Client: The target is an Lrp/AsnC ligand binding domain-containing protein from Tateyamaria omphalii.

Target sequence: MTTCVFIQIRCRPGSTYKVAEEIALREIHSELYSTSGDYDLLTKVYIPEGQDVGKYINDELLDIEGIERSLTTMTFKVF

Starting nanobody, numbered sequentially: QVQLVESGGGLVQAGGSLRLSCAASGSISSISTMGWYRQAPGKQRELVAAIFSDGRTRYADSVKGRFTISRDNAKNTVYLQMNSLKPGDTAVYYCNLNSFYGGYMTKYWGQGTQVTVSS

Backbone model:
Amino acid sequence: MTTCVFIQIRCRPGSTYKVAEEIALREIHSELYSTSGDYDLLTKVYIPEGQDVGKYINDELLDIEGIERSLTTMTFKVF
Amino acid sequence: QVQLVESGGGLVQAGGSLRLSCAASGSISSISTMGWYRQAPGKQRELVAAIFSDGRTRYADSVKGRFTISRDNAKNTVYLQMNSLKPGDTAVYYCNLNSFYGGYMTKYWGQGTQVTVSS
């Protein structure tokens, strides 16, 4: 029914906590972590049934000030 | 462990005012957002107002100019001043705390306080 995606988010230097607080206000994520490596945050999101995945993420998440880039990983099967 | 306790709800006539309070017990992260959501019967819960750890505020369009959120960090308490209330503001109001600690964002919710605005 709902599509589960994982989104890695790279933030401008100094903006990670501000971005994290903004994401948390949007009742779209199920989990939100800080991470090491090329990206700063990892969030798990269930896309509502009938929504275009790319449009939903763009409209609900990626307009947050401080996000430089993101990488969405689609899932197909839960084992 | 954090607990949130709301107060200040009730019945008020249209055009009236109410002030909601929410106190958090326990230790919370300095990277934390406090806010208020509301849910009317048959509707999805919606953000009403939030105040970020740096003092920035956010309001739903439907309440801008009428509601004011504020925060007392020494008391870990958030307030919502609701002026010019309308029947459409009738809902259960939930206090929310989003606390970022140990690399993880934890969400806390109060039990809710009823606000009823009569016409």

Consultant: Every structure and binding effect here is inferred by computation, not observed.

Client: Binder Gly103 shares a backbone hydrogen bond with target Ser34, and binder Lys107 hydrogen-bonds to target Ala24's backbone. Would Gly103Arg + Lys107Gln hurt how this binder sticks?

Consultant: Yes, it's predicted to hurt badly, and no reliable binding arrangement emerges. Arginine may crowd a spot where the two backbones meet, though either swap could be responsible.

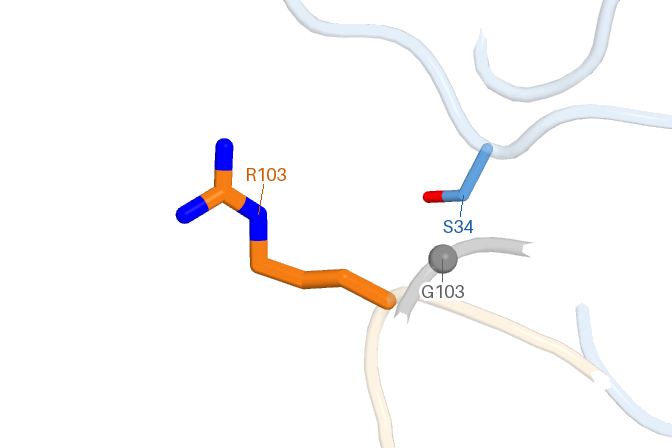
Gly103Arg beside target Ser34, with the old side chain gray, the new one orange and target residues blue. Here and below, any dashes link polar atoms that lie close in one sampled model; the text counts only contacts that most of the models share.

Client: Binder Thr33 hydrogen-bonds to target Glu21 and touches Leu25, while binder Phe100 rests against target Tyr17 and Ser34. Does Thr33Ser + Phe100Asn lose or gain affinity?

Consultant: It's predicted to lose a great deal, and its placement is uncertain. Both swaps remove nonpolar surface, which plausibly weakens packing.

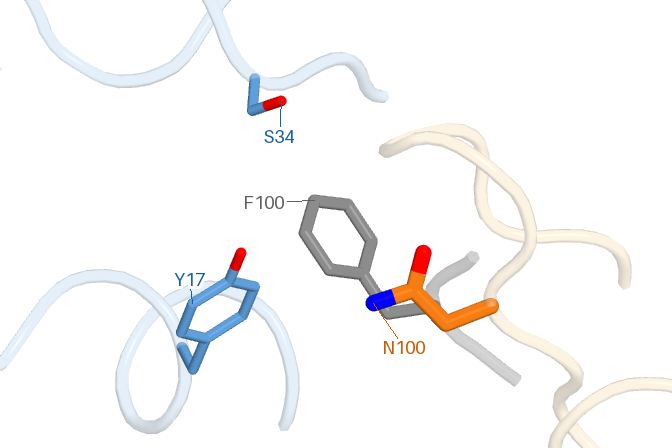
Phe100Asn with target Tyr17 and Ser34.

Client: Does Ser53Val + Phe100Trp compromise recognition? Binder Ser53 hydrogen-bonds to target Glu21 through both backbone and side chain, and Phe100 meets target Tyr17 and Ser34.

Consultant: Yes, predicted recognition suffers, with no trustworthy model of the complex. Valine lacks serine's hydroxyl and tryptophan needs more room, but this mutant can't separate those effects.

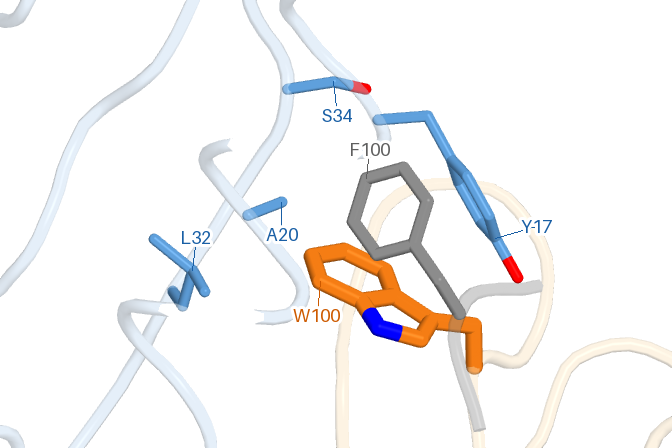
Phe100Trp among target Tyr17, Ala20, Leu32 and Ser34.

Client: Binder Phe52 lies across target Glu21, Glu22 and Leu25, next to Ser53 and its bonds to that Glu21. How does Phe52His + Ser53Gly change affinity?

Consultant: It probably lowers it sharply, and the modelled docking is unreliable. Glycine might loosen CDR2 just as histidine alters its fit against the target helix.

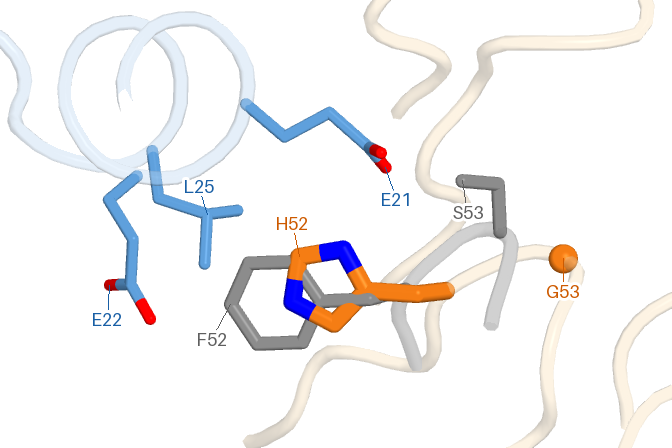
Phe52His + Ser53Gly laid onto the reference pose, with target Glu21, Glu22 and Leu25.

Client: Would Ser32Gly + Phe52Tyr hurt binding? Binder Ser32 only grazes target Glu21, while Phe52 covers target Glu21, Glu22 and Leu25.

Consultant: Yes, it's predicted to hurt considerably, again without a dependable pose. Tyrosine's extra hydroxyl may not fit, or glycine may make CDR1 too flexible.

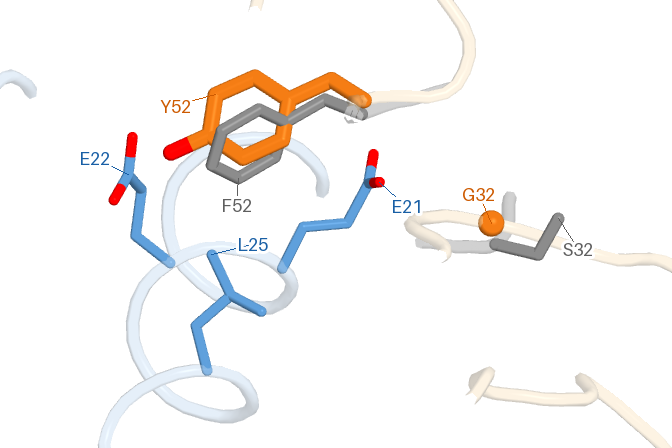
Ser32Gly + Phe52Tyr laid onto the reference pose, with target Glu21, Glu22 and Leu25.

Client: Binder Ile31 leans on target Tyr17 and Glu21, and binder Asp54 brushes target Lys18. Could you tell me whether Ile31Met + Asp54Glu loses or gains affinity?

Consultant: It loses predicted affinity. Both swaps keep the general chemistry while lengthening the side chain, so shape may matter, but the pose is too uncertain to say.

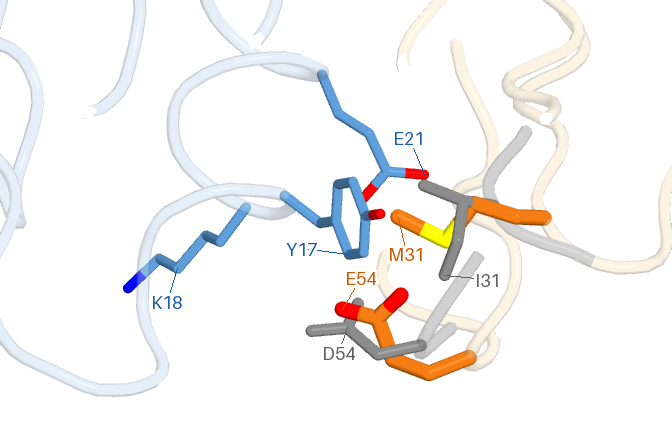
Ile31Met + Asp54Glu near target Tyr17, Lys18 and Glu21.

Client: Binder Tyr104 sits against target Tyr33, and Ile31 against target Tyr17 and Glu21. Does Ile31Trp + Tyr104Phe compromise recognition?

Consultant: Yes, severely in the prediction, which finds no convincing placement. Both mutants replacing Ile31 fare poorly, suggesting a preference for its compact, branched shape, though each carries a second swap.

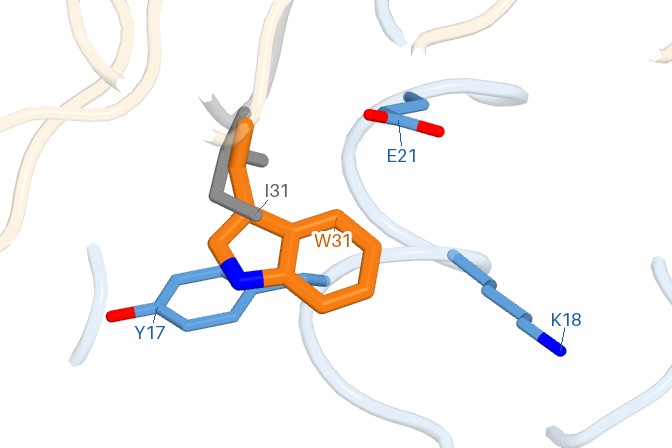
Ile31Trp near target Tyr17, Lys18 and Glu21.

Client: How does Arg56Trp + Tyr104Gln change affinity? Binder Arg56 forms a salt bridge with target Glu22, and Tyr104 contacts target Tyr33.

Consultant: It probably leaves it unchanged. Gln104 still meets target Tyr33, so a ring seems unnecessary there. Trp56 gives up the bridge and settles against target Lys18, which also gains a salt bridge from binder Asp54, perhaps compensating.

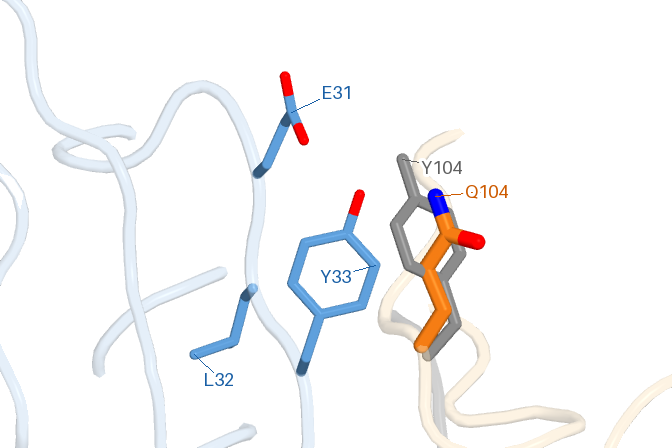
Tyr104Gln with target Glu31, Leu32 and Tyr33.

Client: Binder Arg56 and Arg58 both form salt bridges with target Glu22. Would Arg56Asn + Arg58Gly hurt binding?

Consultant: No, likely no real effect. Asn56 just skims target Lys18, and Gly58 makes no lasting contact. The bridges appear dispensable, perhaps because water competes for exposed charges. The starting design remains the reference.

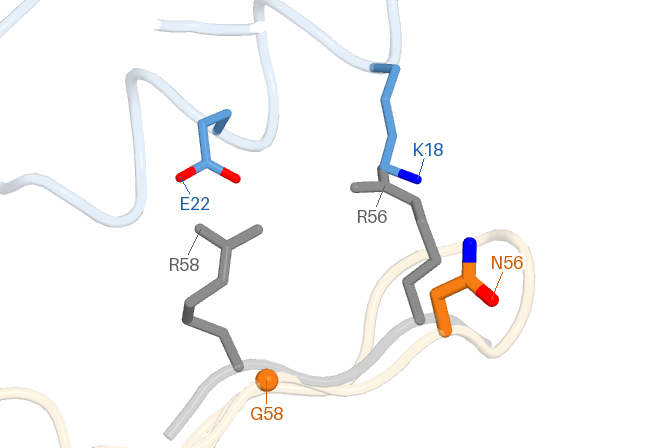
Arg56Asn + Arg58Gly near target Lys18 and Glu22.

Client: Binder Phe52 contacts target Glu21, Glu22 and Leu25, and Phe100 contacts target Tyr17 and Ser34. Does Phe52Ser + Phe100Trp lose or gain affinity?

Consultant: It gains predicted affinity and becomes the reference. Trp100 keeps both contacts and also reaches target Ala20, Leu32 and Tyr33, while Ser52 still touches target Glu21 and Leu25. Polar contacts rearrange too: target Glu21 trades a hydrogen bond with binder Thr33 for one with Ser32's backbone, and target Glu27 trades its bridge with binder Arg45 for a hydrogen bond with Tyr37.

The broader ring plausibly fills its site better. Yet tryptophan fares worse alongside Ser53Val, so its value may depend on the accompanying swap.

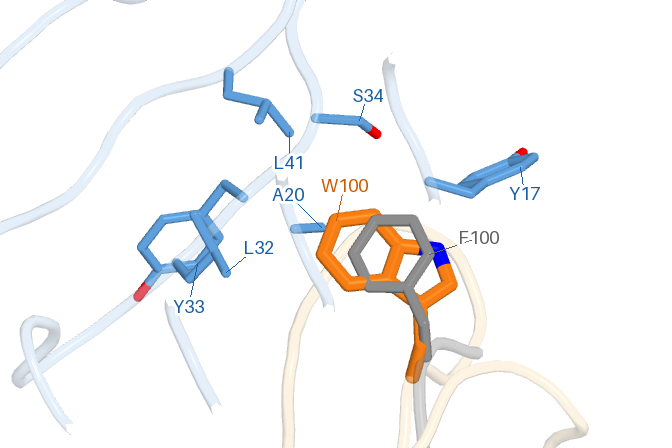
Phe100Trp among target Tyr17, Ala20, Leu32, Tyr33, Ser34 and Leu41.

Client: Binder Gly102 has no persistent target contact, and Tyr104 lies against target Tyr33. Does Gly102Arg + Tyr104Ile compromise recognition?

Consultant: No, predicted recognition improves, making this the reference. Ile104 keeps the contact with target Tyr33, and Arg102 finds no steady partner. Binder Trp100 actually loses touch with that Tyr33, and Gly103 drops a backbone hydrogen bond to target Ser34, so the contacts don't explain the gain.

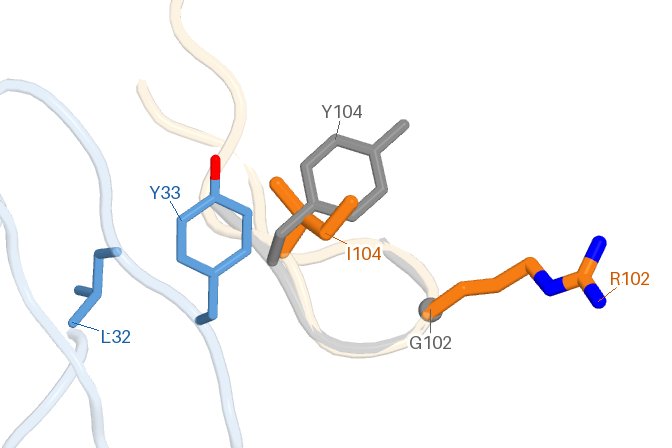
Gly102Arg + Tyr104Ile near target Leu32 and Tyr33.

Client: Binder Asn98 now touches target Ala24 and hydrogen-bonds to Glu27 and His29, while Ile104 meets target Tyr33. How does Asn98Val + Ile104Val change affinity?

Consultant: It probably lowers it greatly. Both valines keep the packing contacts, but Val98 cannot make asparagine's hydrogen bonds to the target loop. Leaving those polar partners unmatched is the likelier cause, although the shorter Val104 may contribute.

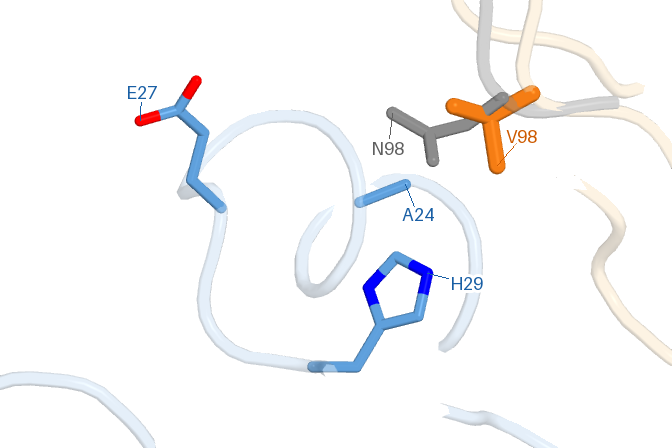
Asn98Val with target Ala24, Glu27 and His29.

Client: Would Ser53Arg + Arg56Lys hurt binding? Binder Ser53 hydrogen-bonds to target Glu21, and Arg56 now bridges target Glu21 and Glu22 and touches Leu25.

Consultant: No, the prediction shows no real effect. Lys56 keeps the contacts with target Glu22 and Leu25, while Arg53 hardly reaches target Glu21. Serine's hydrogen bond therefore seems expendable in this reference.

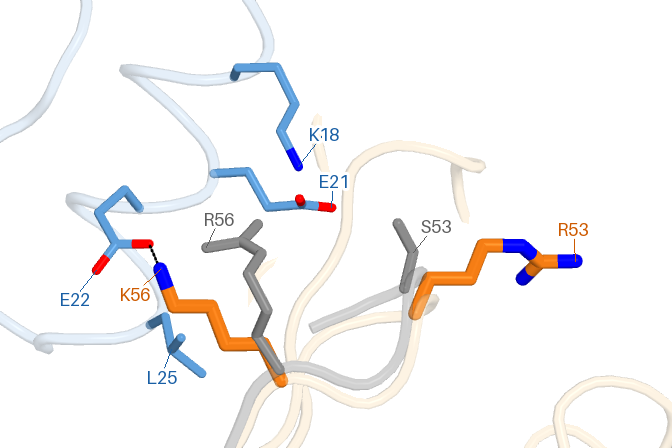
Ser53Arg + Arg56Lys near target Lys18, Glu21, Glu22 and Leu25.

Client: Binder Asn96 makes only glancing contact with target Glu27, and binder Thr106 has no steady partner. I'd like to know whether Asn96Arg + Thr106Val loses or gains affinity.

Consultant: It's predicted to gain, and becomes the reference. Arg96 lies against target Glu27 and forms a salt bridge, while binder Lys107 leaves that glutamate and hydrogen-bonds to target His29's backbone. Val106 stays out of contact. Arginine's reach and positive charge offer the likeliest explanation, though valine could help by shaping CDR3.

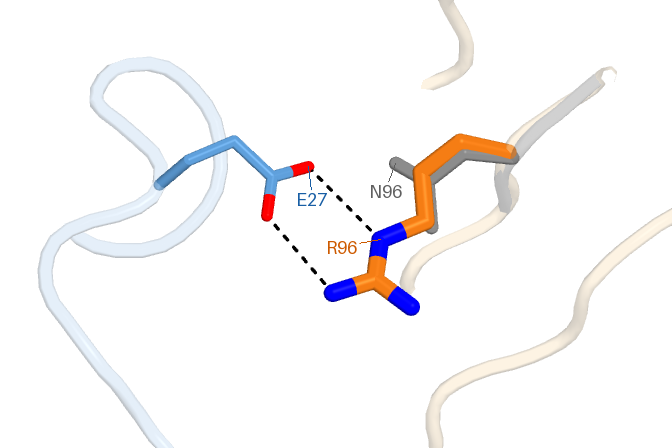
Asn96Arg with target Glu27.

Client: Binder Arg56 bridges target Glu21 and Glu22 while sitting near the like-charged Lys18, and Gly103 pairs backbones with target Ser34. Does Arg56Tyr + Gly103Asp compromise recognition?

Consultant: Yes, predicted recognition falls steeply. Tyr56 loses both bridges and only grazes target Leu25, while Asp103 keeps the backbone bond. Other mutants tolerate replacing Arg56, whereas both that replace Gly103 fare very poorly. That points toward a need for glycine's small size or flexibility, without proving it.

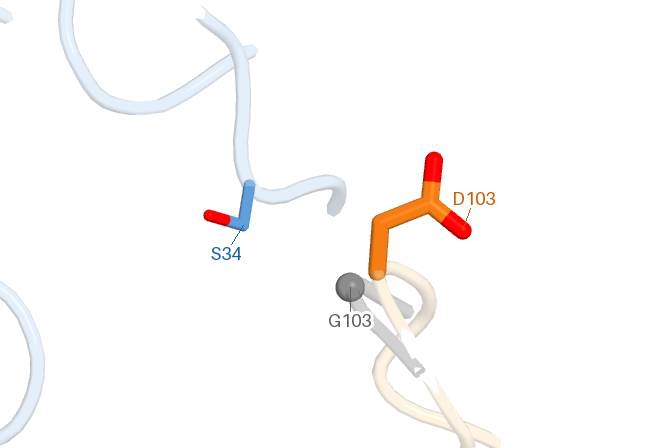
Gly103Asp beside target Ser34.

Client: Binder Ser53 hydrogen-bonds to target Glu21, and Arg58 now rests on target Leu25 and Arg26, close to the latter's positive charge. How does Ser53Thr + Arg58Gly change affinity?

Consultant: It probably leaves it unchanged, so the reference stands. Thr53 scarcely meets target Glu21, and Gly58 has no stable contact. Relief from charge repulsion may offset the lost contacts, or they may simply matter little.

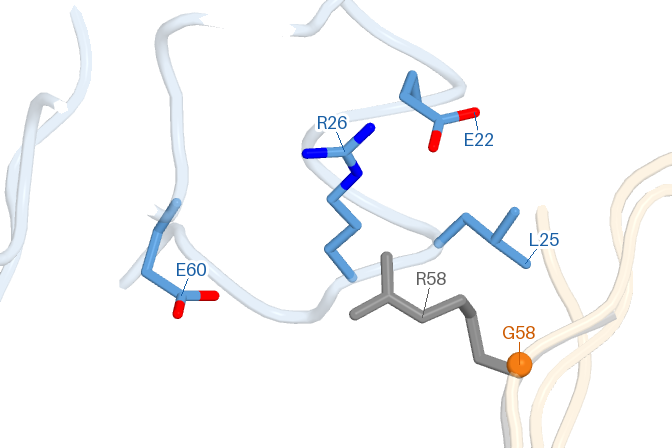
Arg58Gly near target Glu22, Leu25, Arg26 and Glu60.

Client: Which design comes out best overall?

Consultant: The one carrying Phe52Ser + Asn96Arg + Phe100Trp + Gly102Arg + Tyr104Ile + Thr106Val. It is predicted to bind far better than the start, with a confidently modelled interface.

Final sequence: QVQLVESGGGLVQAGGSLRLSCAASGSISSISTMGWYRQAPGKQRELVAAISSDGRTRYADSVKGRFTISRDNAKNTVYLQMNSLKPGDTAVYYCRLNSWYRGIMVKYWGQGTQVTVSS

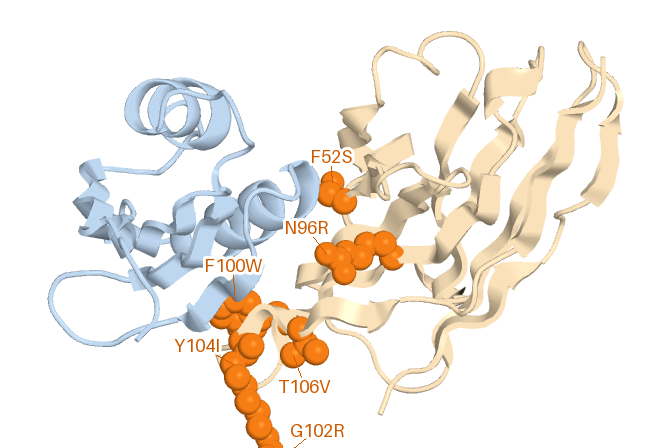
The final complex, with the target pale blue, the binder pale orange and side chains differing from the start as orange spheres.

Client: What does this target want from a binder?

Consultant: The predictions favor a CDR3 that covers the target's helix and neighboring strand. Binder Trp100 supplies a broad ring against target Tyr17, Ala20 and Leu32 through Ser34, and Ile104 meets target Tyr33. Binder Gly103 and Met105, the latter never varied, pair backbones with that strand. For the target loop, they favor a long positive side chain at binder position 96, facing Glu27, and a hydrogen-bonding asparagine at 98, facing Glu27 and His29.

Along the target helix, they favor binder Ile31 against Tyr17, with Thr33 and a small Ser52 against Glu21 and Leu25. Binder positions 56 and 58 look more forgiving, as does 53 in the improved designs.

The predictions argue against a side chain at binder position 103, a nonpolar residue at 98, a small polar one at 100, longer or bulkier ones at 31, and histidine or tyrosine at 52. Since every swap comes paired with another, each preference remains an inference.